# Mutations in a minibinder designed against a Polaromonas outer membrane protein

The target was an outer membrane beta-barrel protein from Polaromonas.

Target sequence: MKKVFLAGAIAAAFVAMPASAQWYIGGGVGSSSIRGVDGTVAPFTLTGGDSSKASVKIYGGYQITPNWGVEAQYSDLGNRDLAVRDATGALVGTGSLKASQYSVAGTGTLPLSSNFSLFGKLGISSNHGKVSSVGNSGTKTSPMIGIGVAYNFTPQLAVRFEYEDFGKFNDNNRVSGTAIRGDNYGISLKYAF

Starting binder: GEEIEKLAEKIGEKGYKAPILLLKDPDNEEGQKLKEETIADMKELMALMIVKIAEEMEEEENN

The predicted pose of the binder on its target:
């Protein structure tokens, strides 16, 4: 209750910010990696979940000062084909794992030159996974971090290269014996209004 | 979830149009209008994400 009420107040303050300020939008593509899905529960072995897939994201944010801002993001982390094999190696089942996330983060920017900067972000990600073969889905919130570099072609237009660690998608995966985790690296274009 | 995904799709489908118009001509009336609309949609998306994440965190603590 307290967290939701405080979140509502923060969200309302965000909505009230003037449109003429340093708002930006961006979008990009990358390679997401998921780990902690695959494993063996005798006599069956699950494979294909621990893999890298093409990802697509959009983000928007508000640059409060040249060094500090806030950013929201939604990422499609791709679809992974799952295979279940028995002890002989015979295929006995298939499925898919669809992964996505959304997040809100504070950002920090360190200009290195007039066109080139480092940036980082620290926030919370809501991580989603859906396994189509059993109709199962789950959501896990996790701390997230990001780090990257940005090159500004103009004061308004930049390219970013970024690595993001979204943390846990699941605390307990019985097949792998560990948490499911995901990360991403990629390239995006950012436009500052 | 579903509200966030739908709003993100809306922004993705039209949000790139304002930058294109404004890069060509910063005074373009359609571009300025689309800028305002895109910023409004982004504000809504950010607010929705903040509230939903807080709700999910409280649910996880109670379970």
């Amino acid at each position: 209750m307290k967290k939701v009420f405080l979140a509502g107040a923060i969200a309302a303050a965000f909505v009230a910010m003037p449109a003429s300020a340093q708002w930006y939008i961006g979008g990009g593509v990358g390679s997401s990696s998921i780990r902690g899905v695959d494993g063996t529960v005798a006599p069956f072995t699950l494979t294909g979940g621990d893999s890298s897939k093409a990802s697509v994201k959009i983000y928007g944010g508000y640059q409060i000062t040249p060094n500090w801002g806030v950013e929201a993001q939604y990422s499609d982390l791709g679809n992974r084909d799952l295979a279940v094999r028995d002890a002989t190696g015979a295929l006995v089942g298939t499925g898919s794992l669809k992964a996505s996330q959304y997040s809100v983060a504070g950002t920090g920017t360190l200009p290195l030159s007039s066109n080139f900067s480092l940036f980082g972000k620290l926030g919370i990600s809501s991580n989603h996974g859906k396994v189509s073969s059993v109709g199962n889905s789950g959501t896990k919130t996790s701390p997230m971090i990001g780090i990257g570099v940005a090159y500004n072609f103009t004061p308004q237009l930049a390219v970013r290269f970024e690595y993001e660690d979204f943390g846990k998608f699941n605390d307990n995966n019985r097949v792998s014996g560990t948490a499911i985790r995901g990360d991403n690296y990629g390239i995006s274009l950012k436009y500052a209004f | 979830g579903e509200e966030i995904e739908k709003l993100a799709e809306k922004i993705g489908e039209k949000g790139y149009k304002a930058p294109i118009l404004l890069l060509k001509d910063p005074d373009n009336e359609e571009g300025q209008k689309l800028k305002e609309e895109t910023i409004a949609d982004m504000k809504e998306l950010m607010a929705l994400m903040i509230v939903k994440i807080a709700e999910e965190m409280e649910e996880e603590e109670n379970n």

All structures and binding changes described here were predicted by computer, and none was measured in the lab.

Variant 1. The mutation E58→Y replaced a glutamate in the binder's second helix that lay against target M1, K3 and V4 and hydrogen-bonded to their backbone. The predicted hold on the target was neither tighter nor looser, so the starting design remained the parent, the best design so far. The tyrosine only grazed target M1 and V4, and binder A54 lost its contact with V4. Since the hydrogen bonds disappeared at no evident cost, this attachment to the target's N-terminus probably contributed little.

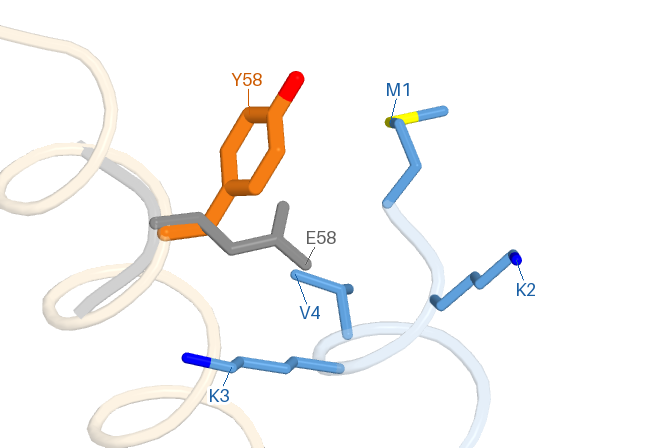
E58→Y beside target M1, K2, K3 and V4, with the old side chain in gray, the new one in orange and target residues in blue. Each close-up shows one of several predicted models, with close polar atoms joined by dashes; only those that persist from model to model count as bonds in the text.

Variant 2. In the binder's first helix, E5→I changed a glutamate that rested against target Y74. Predicted engagement of the target waned, and the mutation was dropped. The variant could not be placed on the target with confidence, so its contacts are unknown. A flexible glutamate can lay its carbon chain along an aromatic ring while keeping its charge exposed, which a short, branched isoleucine may have been unable to imitate.

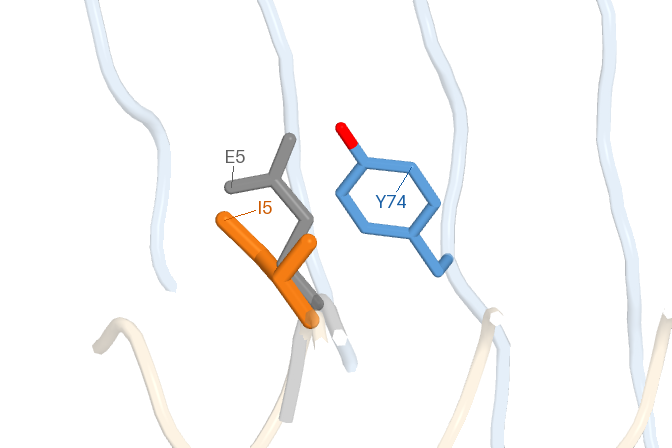
E5→I next to target Y74.

Variant 3. E56→D shortened a second-helix side chain that hydrogen-bonded to target Y102 and S126. Computationally, this binder bound less favorably than the parent, which was retained. No reliable bound structure emerged. Aspartate keeps the charge but is one carbon shorter, so it may have fallen short of those hydroxyl groups. It is also less inclined to form a helix.

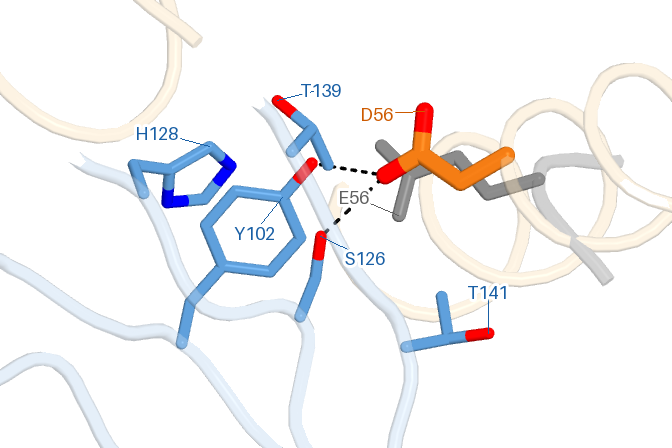
E56→D with target Y102, S126, H128, T139 and T141.

Variant 4. L22→I altered a first-helix leucine that only brushed target Y191. The modelled hold became looser, and leucine stayed. The variant's position on the target was uncertain, and so faint an original contact does not explain the loss. Leucine may have mattered to the binder's own structure, as isoleucine has the same size but a different shape, branching close to the backbone.

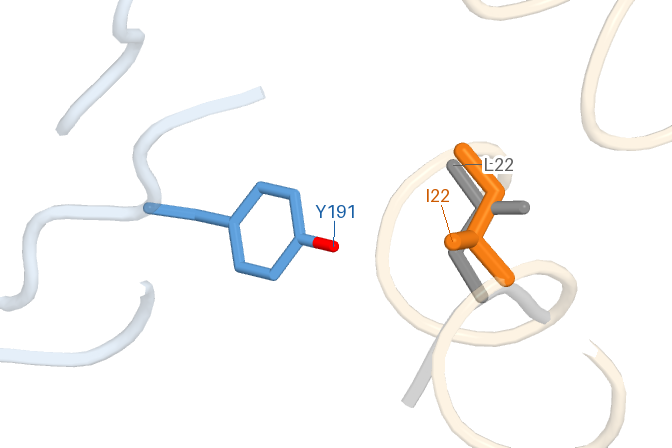
L22→I near target Y191.

Variant 5. A54→P put proline into the second helix, where alanine had sat against target V4. Engagement was predicted to weaken, and the parent stood. There was no dependable model of the complex. Proline lacks the amide hydrogen needed for helical hydrogen bonding, so it plausibly distorted the helix that supplied most of the interface.

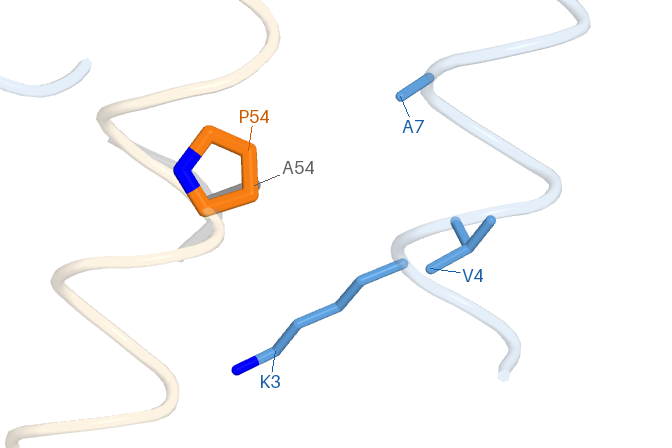
A54→P with target K3, V4 and A7.

Variant 6. M46→N changed a methionine in the middle of the second helix, nestled among target F14, W23, V70, E71 and A72. In the calculation, the variant bound far less favorably than the parent and was discarded. Its placement was too uncertain to yield contacts. The methionine's surroundings were largely hydrophobic, and a short, polar asparagine would probably leave space unfilled while burying an amide with few hydrogen-bond partners.

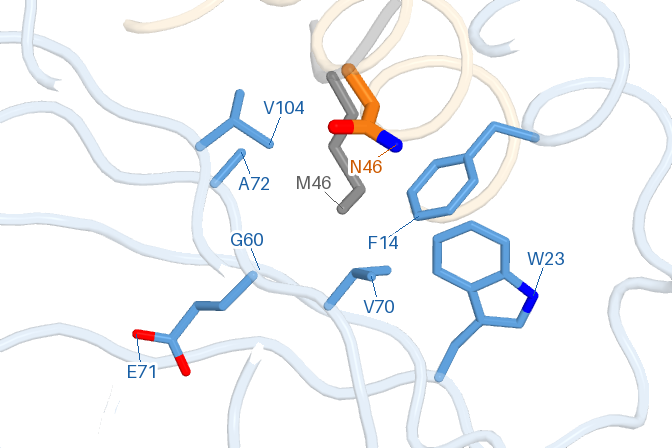
M46→N, superimposed on the parent's pose, among target F14, W23, G60, V70, E71, A72 and V104.

Variant 7. Near the end of the second helix, E60→D shortened a glutamate that lay against target K140 and T141 and hydrogen-bonded to both the backbone and the side chain of T141. The predicted grip loosened, so the mutation was not kept. No trustworthy binding arrangement was found. As at binder position 56, the charge alone was insufficient, which suggests that the carboxylate needed glutamate's reach.

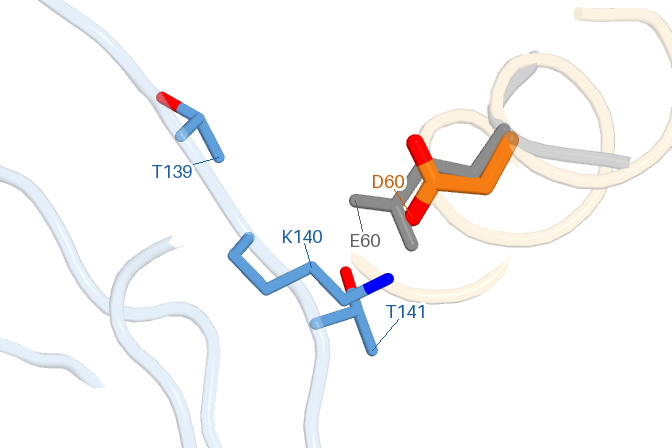
E60→D beside target T139, K140 and T141.

Variant 8. I50→V trimmed a second-helix isoleucine that contacted target A7 and V104. Modelled engagement persisted essentially unchanged, and the parent kept its place. Valine preserved those contacts and also met target I10 and F14, while binder E5 gained a hydrogen bond to target Y74. Binder I39, M46 and M49 lost contact with target A19, E71 and Y74, respectively. The site apparently accepted either branched hydrophobic residue, with small gains and losses perhaps cancelling.

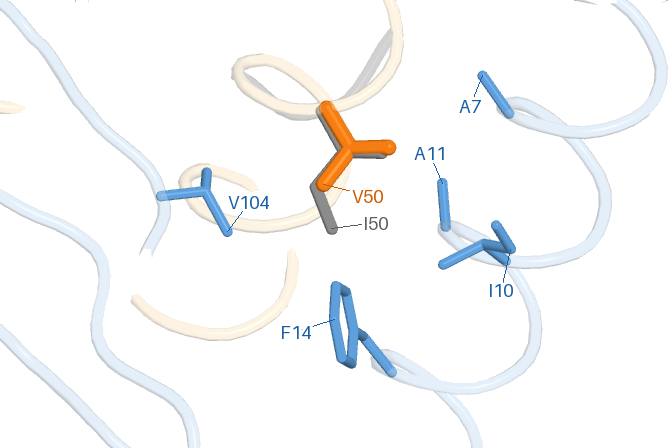
I50→V among target A7, I10, A11, F14 and V104.

Variant 9. P19→V replaced a proline within the first helix that rested on target Y191. The computed binding compared favorably with the parent's, and this variant became the new parent. Valine still rested on Y191. Elsewhere, binder E56 gained contact with target T141, while binder A8, M42 and M49 lost contact with target I58, Y24 and Y74, respectively. These shifts do not readily explain the gain. More likely, valine let the helix form more regularly while still offering a nonpolar surface to the aromatic ring.

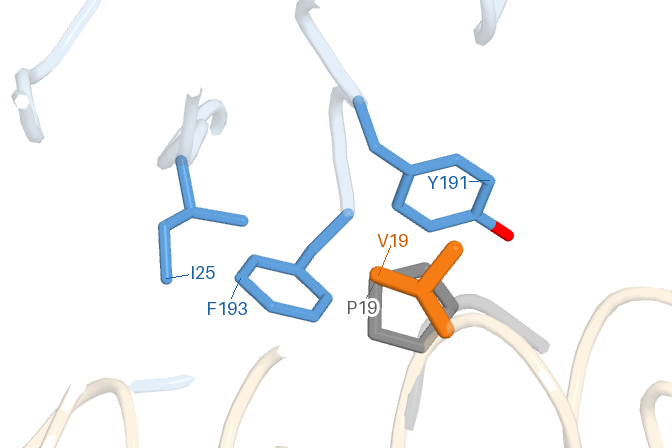
P19→V with target I25, Y191 and F193.

Variant 10. E60→Q removed the charge from a glutamate that, in the current parent, formed a salt bridge with target K140 as well as its hydrogen bonds to T141. The hold on the target was predicted to slacken, and glutamate was retained. Glutamine still touched T141 and bonded to its backbone, but lost the bond to its side chain and all contact with K140. A new hydrogen bond from binder E56 to target T141 evidently did not compensate. Taken with E60→D, this suggests that the position needed both length and negative charge.

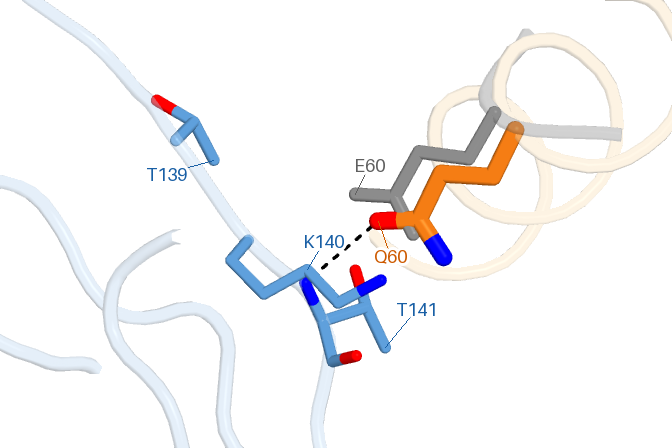
E60→Q beside target T139, K140 and T141.

Variant 11. G12→A added a methyl group in the first helix, where glycine had made only glancing contact with target I58. Predicted engagement intensified, and the mutation joined P19→V in a new parent. Alanine also just grazed I58 in this model, and binder I39 lost contact with target A19, so the contacts offer little explanation. Alanine favors a helix much more than glycine does, and a steadier first helix is a plausible cause.

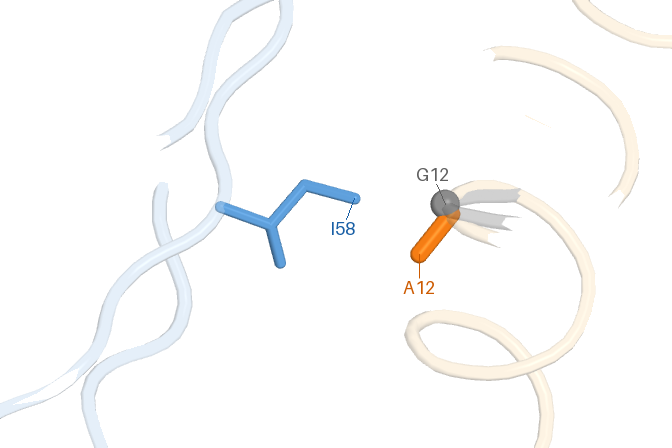
G12→A next to target I58.

Variant 12. Near the binder's C-terminus, E61→S replaced a glutamate that formed a salt bridge with target K3. Computationally, the variant bound comparably to the parent, and it was not adopted. Serine scarcely reached K3, and the salt bridge was gone. Charge pairs at a flexible edge often add little, which would fit both this result and the tolerance of E58→Y nearby.

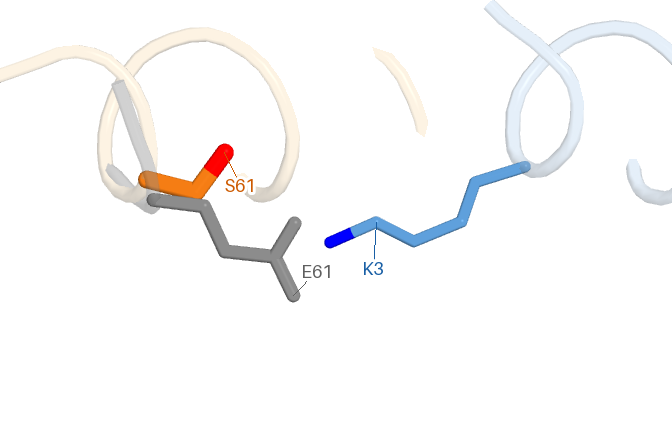
E61→S near target K3.

Variant 13. A8→M enlarged a first-helix alanine that sat against target Y74. The modelled hold became much looser, and the parent was kept. Methionine touched target I58 as well as Y74, but binder M42 lost contact with target I25. The longer side chain may have acted as a wedge, disturbing the seating of the binder despite reaching more of the target.

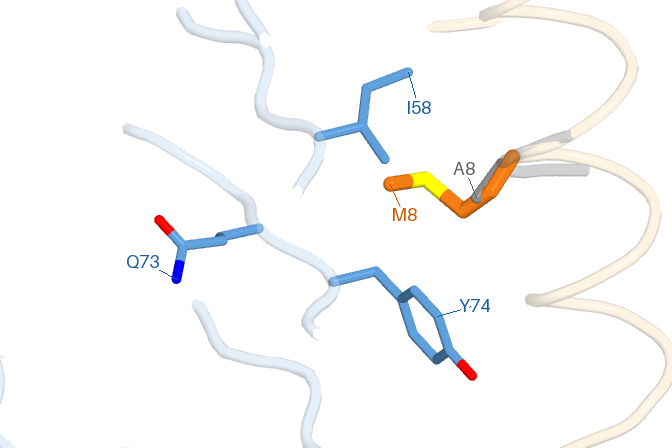
A8→M with target I58, Q73 and Y74.

Variant 14. A8→H put an imidazole ring in place of the same alanine beside target Y74. Predicted engagement fell sharply, so alanine stayed. Histidine contacted target I58, Q73 and Y74. Binder M46 gained target F14, and binder M49 and I53 gained target S103, but M46 lost target W23 and G61, and binder M42 again lost target I25. A flexible nonpolar chain and a polar ring had both proved costly here, pointing to size as the likely problem.

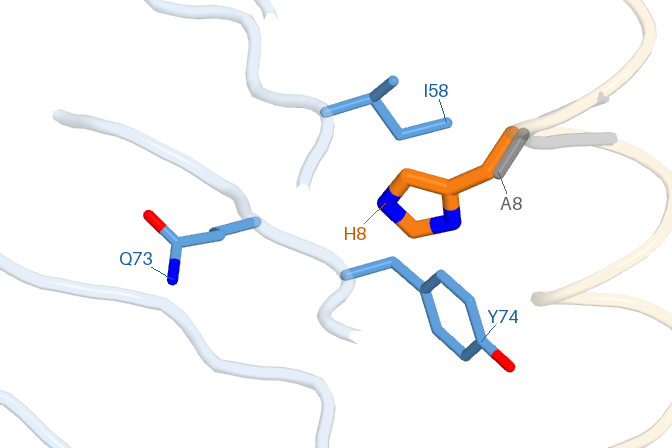
A8→H with target I58, Q73 and Y74.

Variant 15. M42→L exchanged a second-helix methionine that lay across target W23, I25 and G60. This binder was computed to bind more favorably than the parent and replaced it, carrying P19→V and G12→A along. Leucine kept W23 and G60 but not I25, and binder M46 lost target G61 and E71. The improvement therefore did not come from broader contact. Leucine is more compact and less flexible, and it may have fitted better against the tryptophan and the flat surface at the glycine.

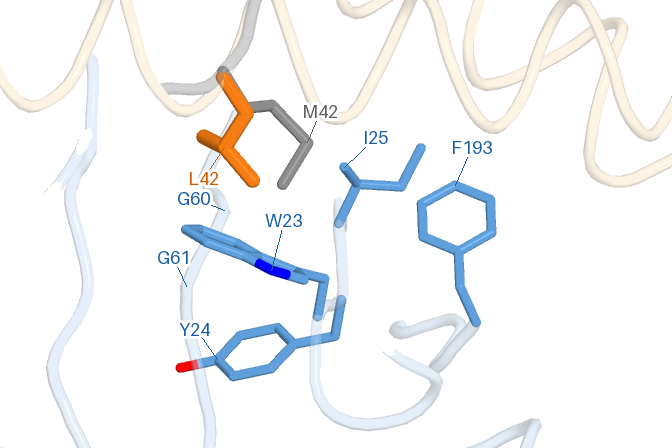
M42→L among target W23, Y24, I25, G60, G61 and F193.

Variant 16. L22→R introduced a positive charge at the first-helix leucine, which now skimmed target Y191 and F193. The predicted hold was far looser, and the mutation was rejected. Arginine skimmed the same residues, so the contacts do not account for the drop. Together with L22→I, the result suggests that leucine's shape and nonpolar character supported the binder's own packing, although a charge may also have been unwelcome beside this hydrophobic surface.

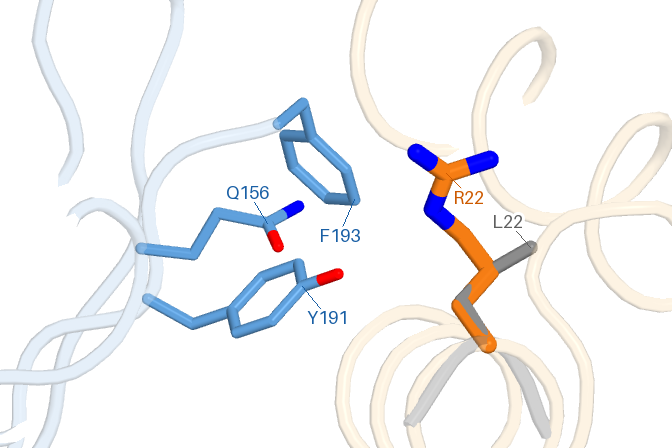
L22→R near target Q156, Y191 and F193.

Variant 17. M49→I replaced a second-helix methionine that spanned target A72, Q73, Y102 and V104. Engagement in the model stayed about the same, and the parent was retained. Isoleucine contacted target Y102 and S103 instead, while binder I53 gained target S103 and binder M57 gained target I124. The neighbors may have made up for its shorter reach, allowing either hydrophobic residue to serve.

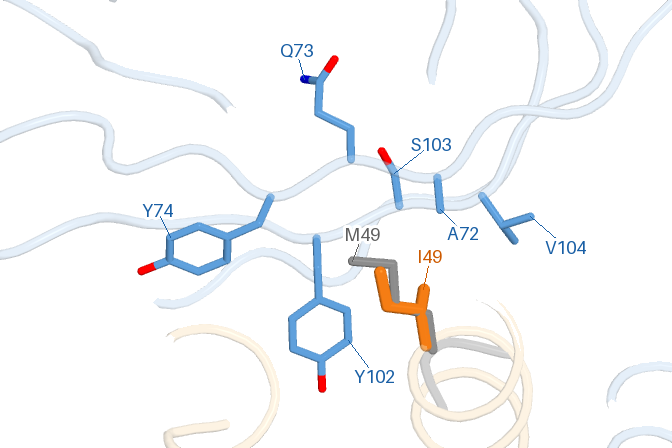
M49→I among target A72, Q73, Y74, Y102, S103 and V104.

The best design overall was variant 15, carrying G12→A/P19→V/M42→L. It was predicted to bind far better than the starting design, and its interface was modelled with confidence.

Final binder: GEEIEKLAEKIAEKGYKAVILLLKDPDNEEGQKLKEETIADLKELMALMIVKIAEEMEEEENN

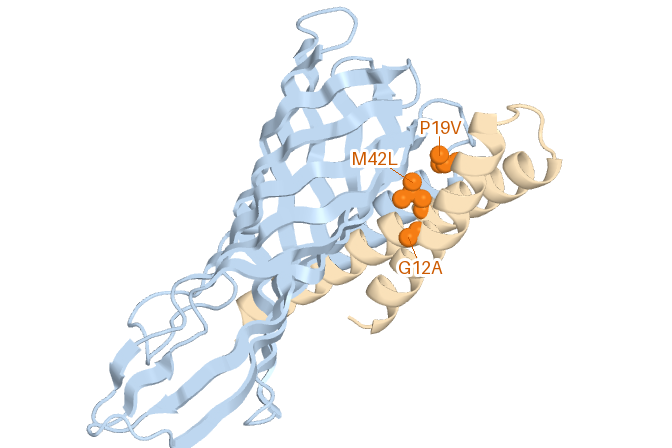
The whole final complex, with the target in pale blue, the binder in pale orange and the side chains that differ from the start as orange spheres.

For this target, the predictions favored a helical binder with a hydrophobic center on its second helix. Leucine was preferred to methionine at binder position 42, against target W23 and G60. Position 46 appeared to need a long nonpolar side chain such as methionine, facing target F14, W23 and V70. Positions 49 and 50, near target Y102 and V104, were more forgiving and accepted the other hydrophobic residues tried. Binder I39, K43 and I53 extended this surface but were never varied.

On the first helix, the predictions favored a small alanine at position 8 and glutamate at position 5, both against target Y74. They also favored alanine at 12, which packed against target I58 in the final model, valine at 19 against target Y191, and leucine at 22. Toward the end of the second helix, full-length glutamates were preferred at 56, for target Y102 and S126, and at 60, for target K140 and T141. The polar contacts of binder E58 and E61 with the target's N-terminus each seemed dispensable.

The predictions argued most strongly against bulk at binder position 8, a short polar residue at 46 and a positive charge at 22. They also disfavored shortening the glutamate at 56 or 60, neutralizing the one at 60, and having proline or glycine at the helical positions tested. Added contacts were a poor guide to predicted binding, since the gains came from modest changes that probably improved the shape of the helices and their fit.